User: A loop lysine juts out of a basic patch on UPF0235 protein EDC61_10685, from Pseudomonadota. How does my antibody Fv meet this site?
Target: MLIPAWLRPANGGCELALHIQPGASKSGIAGLHGEALKVRIQAPPVEGAANAALLAFIAKALGLAPREVKLLRGEKSRQKTLWVALTPEAVLARLELPPT
Starting Fv: VH: EVQLVESGGGLVQPGGSLRLSCAASGFTFSNGGMNWVRQAPGKGLEWVGEISSEVLDYTTHYAESVKGRFTISRDDSKNSLYLQMNSLKTEDTAVYYCARLGGLLILRGGQYEYVAPWGQGTTVTVSS VL: DIVMTQTPLSLSVTPGQPASISCKSSQSLDNDGEDDFLNWVLQKPGQSPQRLIYEASKRDSGVPDRFSGSGSGTDFTLKISRVEAEDVGVYYCMQDDAPITFGQGTKLEIK

A model of the two together, with the target as the first chain:
């Protein structure tokens, strides 16, 4: 299975390269931004609020506990890297995205 | 092939009820929100309402013109979206479309593509 | 609700000539100066609507490059560089933040 560019195995799980669109009326996967997965986030575009909402959304979408989802890079950037305690294949399956 | 197919339209008297269905195929239905949009004869498009995915707890929102009379539901195991219409009025006469207005990712030729499919529509006529 | 206002409501174009449709929103659709919540939708005669443009300027897959979207904030434009017979129909702008709202539509005809 070919792994999308926005997924990379790392540190006993995988990293997700995301592009974040805050200030949306509802959260959800909204396509691609370059090689990153684009995610709309229901949160004001205020420092910290969008990050907390993003982590909660990803944890819920993947069925993970809060400690199993971490923001690694991009705290003040729309380009964020998250770590999750899942294989790339499990991430694709739980987001219900077709395998490559 | 990505498809949305509405059914259940027909002729109904004012005050009546009707249930529309939308069958989805060729994509993962369960991972995103769904919408109903209507178009009265000779008129433009009007959003009716939405229902979110399970991740967002199936939350619904409605246009003010239908709030309290229309109920949107979905059954992810059947890849189906529903619109229950009660207390119908003549101004509810329209073609009703189901649509994935928030879009979805599909795989074509080894690459993800972002698309926003609409159904073919089903006609509801409310007339005495 | 965010009101979307299109101009013109109708236009008739000679094949091969450009067309331009304006859409104004009653509130800013600007998320951060990049990813506006604005879509363009085409309904060809006898067909269901289809999305052409999302995020103000991004073409859906399979949409010819003669279609371009621009603008931000409250003012948006759809341009067709060379109108073809297959482009006839009604064009709607749509903001996709809830509650979703559409412009009145612009009917494009070939003269």

Advisor: That lysine, target K26, pairs with heavy E50, while acidic light residues meet target K38, R40 and R78. Numbering is sequential along each chain. Every structure and effect on binding here is computed, a judgment from a model of the interface rather than a measurement.

User: Heavy G33 in CDR-H1 has no steady contact. If I skip G to D at position 33, do I miss a better binder?

Advisor: Yes, it is predicted to bind better, so it carries forward. The aspartate forms a salt bridge with target K26, the likely source of the gain.

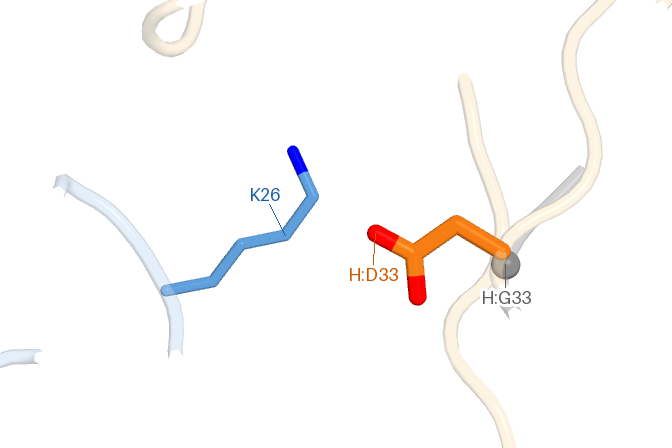
G to D at heavy position 33 beside target K26, with the old residue gray, the new orange and the target blue. In every panel, a dashed line is a polar contact in that particular model; some don't hold up in repeat predictions, and the text doesn't count them.

User: Should I expect a boost from L to I at heavy 56, Y to N at heavy 114, D to Y at light 35 and D to H at light 97? The originals touch target S27, A30/G31, H19/Q21/K38/R78 and S25, respectively.

Advisor: No, expect a steep decline, with no reliable pose. Losing the salt bridges from light D35 may matter, but this mutant cannot separate the changes.

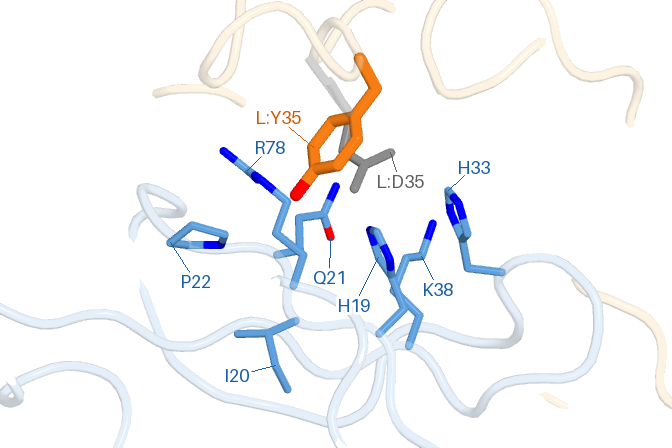
D to Y at light position 35, near target H19, Q21, K38 and R78.

User: I might order E to L at light position 55, in CDR-L2, where the glutamate pairs with target K38. Better or worse than the best design so far?

Advisor: Far worse in the prediction, which finds no convincing placement. Leucine cannot offset the lysine's charge, which probably explains it.

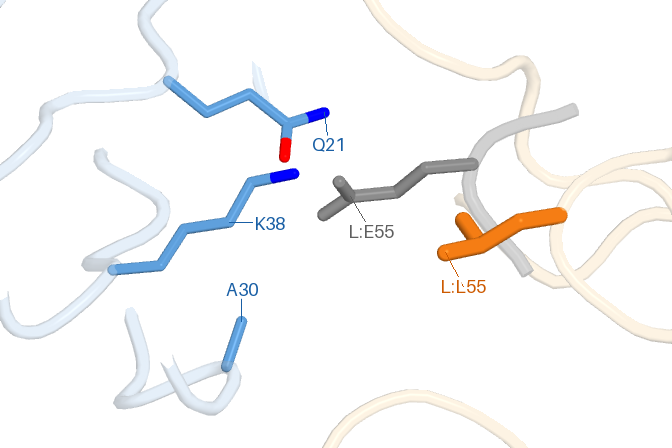
E to L at light position 55, near target Q21, A30 and K38.

User: Light F37 in CDR-L1 rests against target Q21, A24 and R40. Is F to I at position 37 worth synthesizing?

Advisor: Likely yes: predicted binding improves, and the change stays. Isoleucine only grazes target Q21 and R40. Light D35 gains packing against target H19, while backbone hydrogen bonds to target Q21 and S25 disappear. These contacts don't readily explain the gain.

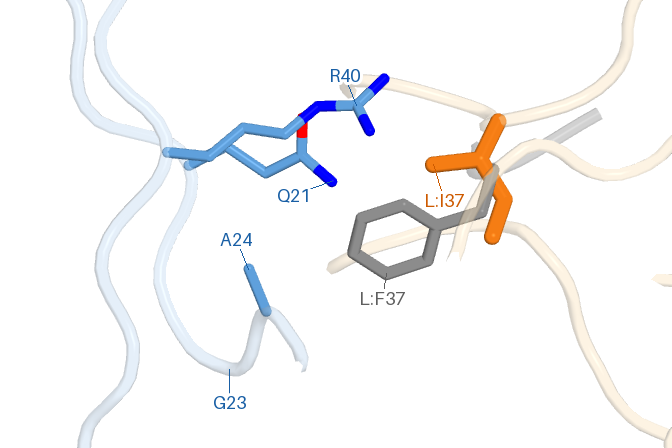
F to I at light position 37, near target Q21, A24 and R40.

User: What happens with L to W at heavy 56, Y to W at heavy 112, K to R at light 58 and D to L at light 96? In order, the originals touch target K26/S27/F57, meet P4/P98, brush L32/H33 and pair with R40.

Advisor: Predicted binding weakens sharply, leaving no trustworthy pose. Added bulk or the lost salt bridge could be responsible.

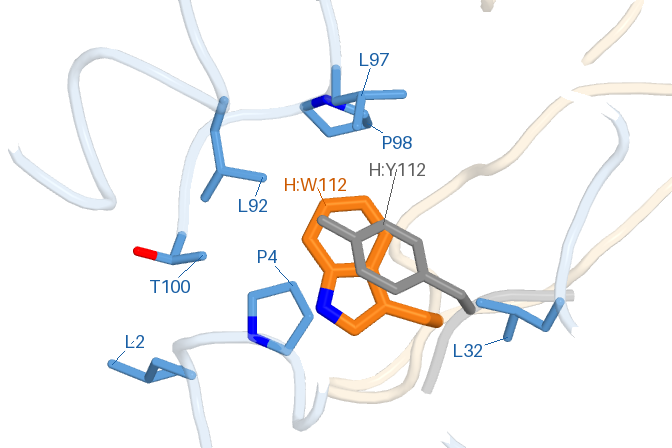
Y to W at heavy position 112, near target P4, P98 and T100.

User: Heavy L56 in CDR-H2 lies against target K26, S27 and F57. Would dropping L to N at position 56 cost me a better binder?

Advisor: No, modelled binding is about the same, so leucine stays. Asparagine hydrogen-bonds to the backbone of target S27, and heavy S52 now touches target K26, apparently an even trade for the lost packing.

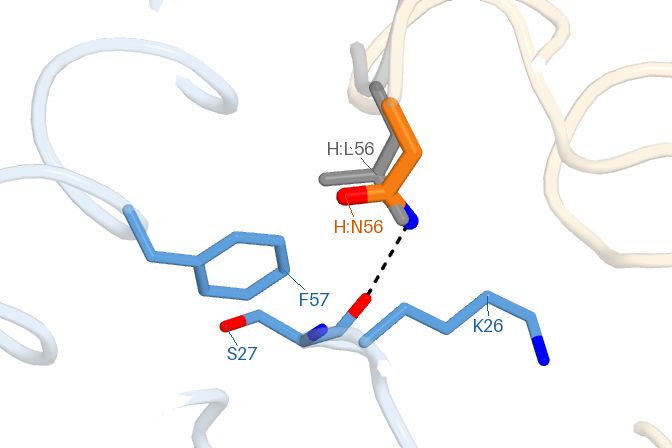
L to N at heavy position 56, near target K26, S27 and F57.

User: Should I expect a boost from D to N at heavy 57, L to I at heavy 105, Y to L at heavy 112 and N to P at light 31? The originals contact target K60, G31/L32/L97, P4/P98 and P22/R78, respectively.

Advisor: No, expect a large decline. No dependable pose emerges. The mutant gives up a salt bridge and hydrogen-bonding groups together, so the blame is unclear.

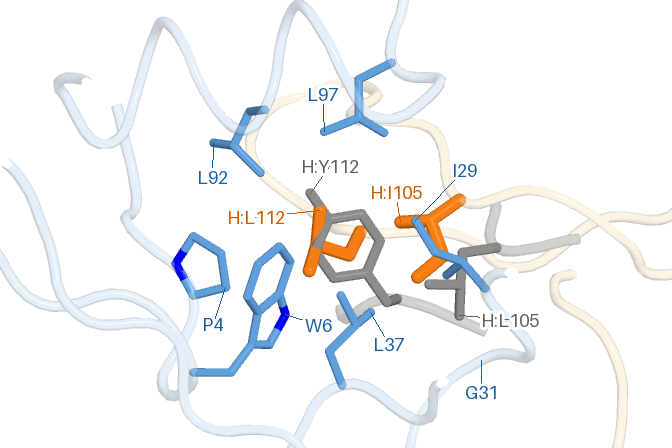
Y to L at heavy 112 and L to I at heavy 105, near target P4, G31 and L97.

User: And if I order only Y to L at heavy position 112, is that better or worse? This CDR-H3 tyrosine touches target P4 and P98 and hydrogen-bonds to the latter's backbone.

Advisor: Predicted binding is far worse, and the pose is uncertain. Aromatic rings stack well on prolines, and leucine probably suffers from having neither ring nor hydroxyl.

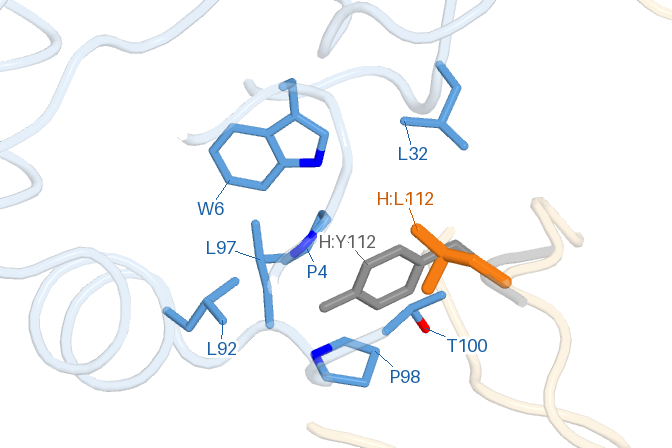
Y to L at heavy position 112, near target P4, P98 and T100.

User: Heavy D33 pairs with target K26. Is D to Q at position 33 worth making?

Advisor: No, it is expected to bind far worse, with no settled pose. Lost charge alone seems insufficient, since glycine is tolerated here; the longer glutamine may also fit poorly.

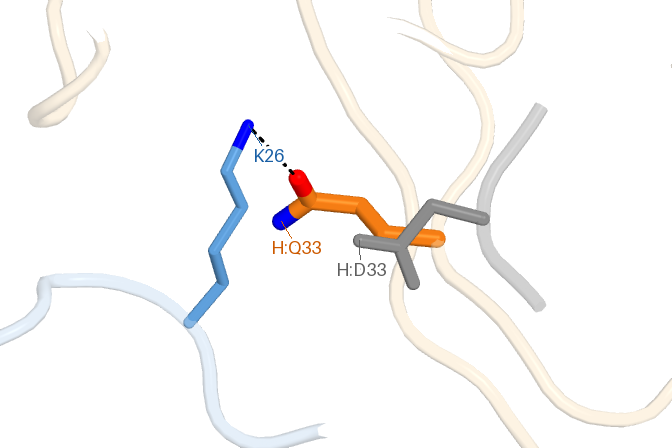
D to Q at heavy position 33, beside target K26.

User: Heavy Y114 in CDR-H3 covers target A30 and G31. What does Y to N at position 114 do?

Advisor: It greatly weakens predicted binding, and no clear pose remains. Those small strand residues probably offer a flat surface that suits a broad ring better than a short amide.

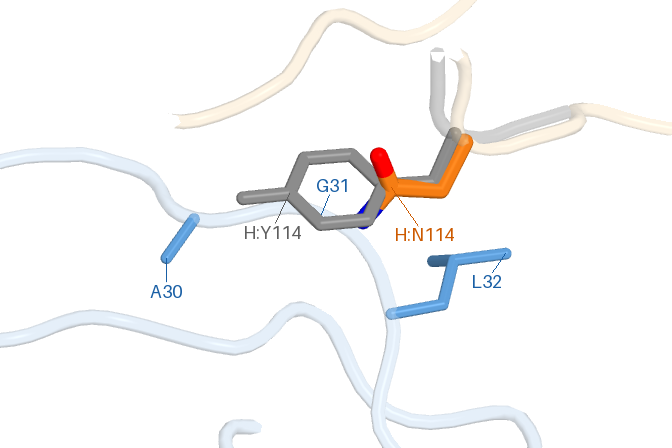
Y to N at heavy position 114, near target A30, G31 and L32.

User: Light D96 in CDR-L3 forms a salt bridge with target R40. If I drop D to T at position 96, am I missing a better binder?

Advisor: No, drop it; computed binding falls steeply, without a credible pose. Neutral threonine presumably cannot replace the carboxylate beside that arginine.

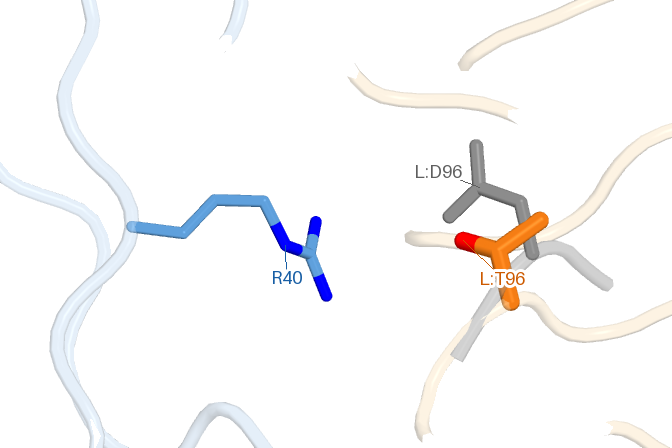
D to T at light position 96, beside target R40.

User: Heavy G102 in CDR-H3 has no consistent contact. Should I expect G to W at position 102 to boost binding?

Advisor: Yes, a large boost is predicted, making this the best design so far. Tryptophan lies against target G28, A30 and R40, probably filling vacant space over the strands.

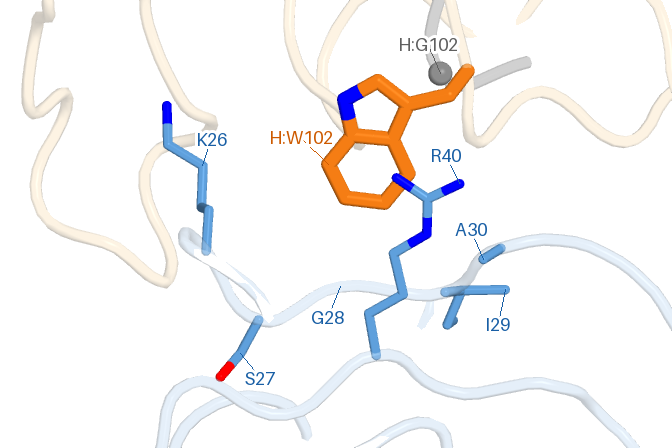
G to W at heavy position 102, near target G28, A30 and R40.

User: Heavy Y112 now touches target T100 as well as P4 and P98. If I order Y to N at position 112, is it better or worse?

Advisor: Far worse, by prediction. Asparagine holds no steady contact, and heavy L107 slips from target P98 and T100 to P99. The tyrosine seems to steady the target's tail.

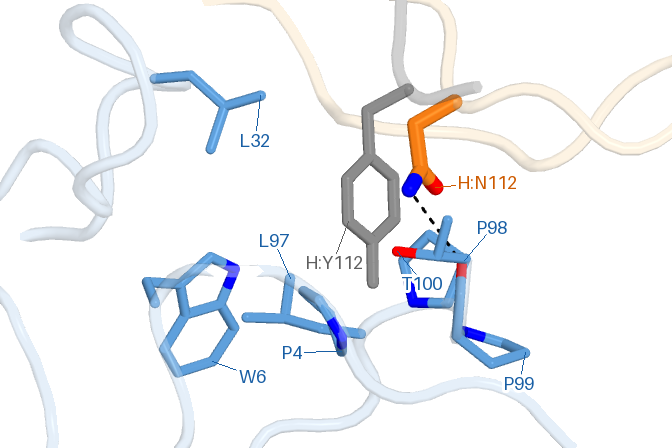
Y to N at heavy position 112, near target P4, P98, P99 and T100.

User: Is Y to V at heavy position 112, replacing that same proline-facing ring, worth synthesizing?

Advisor: No, expect much weaker binding. Valine merely brushes target L32 and P98 through T100, and heavy L107 again loses its hold on the tail. Hydrophobicity alone appears inadequate.

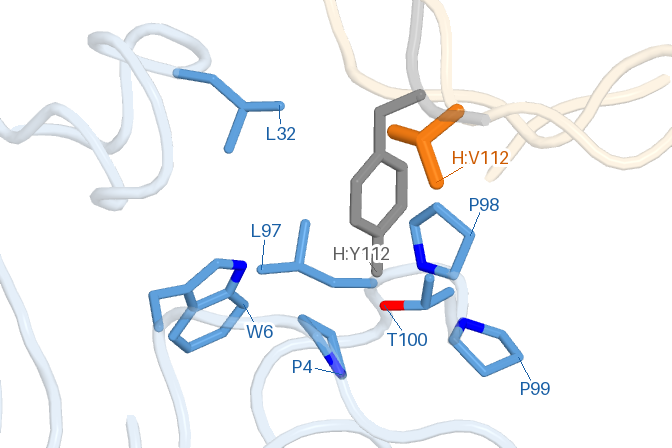
Y to V at heavy position 112, near target L32, P98, P99 and T100.

User: What comes of V to S at heavy 55, Y to H at heavy 112, Y to R at heavy 114 and D to Q at light 35? The originals meet target F57/K60/A61, P4/P98/T100, A30/G31 and H19/Q21/K38/R78, respectively.

Advisor: Modelled binding weakens greatly, and the Fv cannot be placed reliably. Lost packing and lost charge may both contribute.

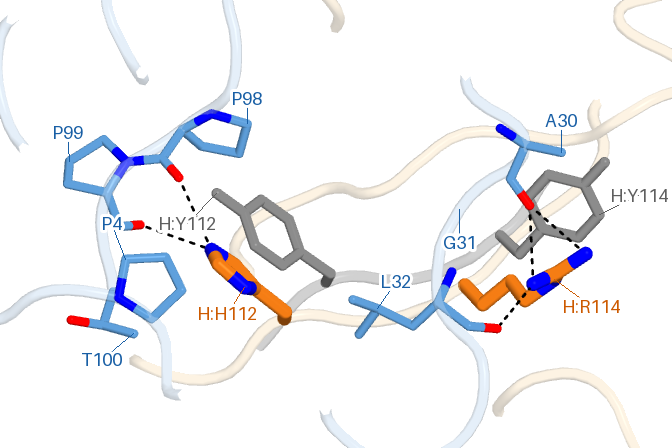
Y to H at heavy 112 and Y to R at heavy 114, near target P4, A30, G31 and P98.

User: I'm tempted to drop a mutant with N to R at heavy 31, D to G at heavy 33, L to N at heavy 56 and I to Y at light 100. The heavy originals touch target E96, K26 and K26/F57, respectively; light I100 in CDR-L3 has no stable contact. Would I miss a better binder?

Advisor: Yes, keep it; predicted binding improves. Heavy R31 lies against target L95 and E96, and heavy N56 hydrogen-bonds to the backbone of target S27. Heavy G33 gives up the salt bridge to target K26, but light Y100 hydrogen-bonds to that lysine, perhaps compensating. No single change can take the credit.

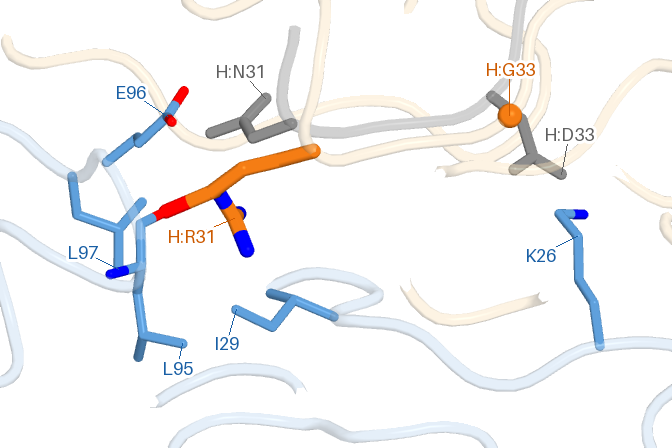
N to R at heavy 31 and D to G at heavy 33, near target K26, L95 and E96.

User: Which design is best overall?

Advisor: That last mutant, predicted to bind far better than the start, with a confidently modelled interface. It carries heavy R31, N56 and W102 and light I37 and Y100, with heavy 33 back to glycine.
Final Fv: VH: EVQLVESGGGLVQPGGSLRLSCAASGFTFSRGGMNWVRQAPGKGLEWVGEISSEVNDYTTHYAESVKGRFTISRDDSKNSLYLQMNSLKTEDTAVYYCARLWGLLILRGGQYEYVAPWGQGTTVTVSS VL: DIVMTQTPLSLSVTPGQPASISCKSSQSLDNDGEDDILNWVLQKPGQSPQRLIYEASKRDSGVPDRFSGSGSGTDFTLKISRVEAEDVGVYYCMQDDAPYTFGQGTKLEIK

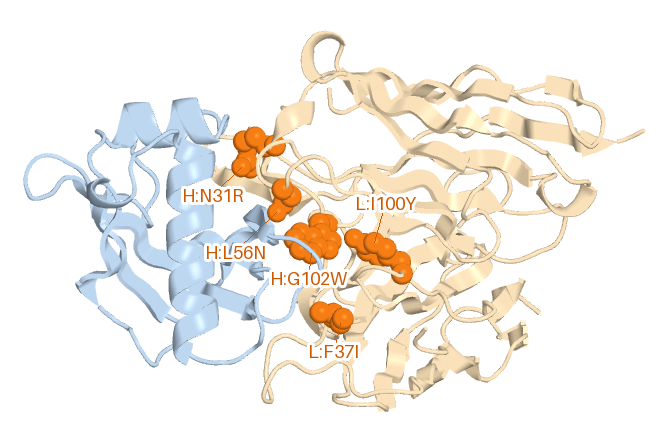
The final complex, with the target pale blue, the binder pale orange and side chains that differ from the start as orange spheres.

User: What does this target want from a binder?

Advisor: The predictions favor large aromatics in CDR-H3: heavy W102 against target G28 and R40, heavy Y112 on the prolines, and heavy Y114 over target A30 and G31. They favor acids at light 55 and 96, facing target K38 and R40, and probably at light 35, though it is never changed alone. Target K26 seems to suit a polar partner alongside heavy E50, such as heavy D33 or light Y100. Heavy 56 accepts leucine or asparagine, and light 37 does better with isoleucine than phenylalanine. The predictions argue against neutralizing those light acids, shrinking the heavy tyrosines or putting glutamine at heavy 33.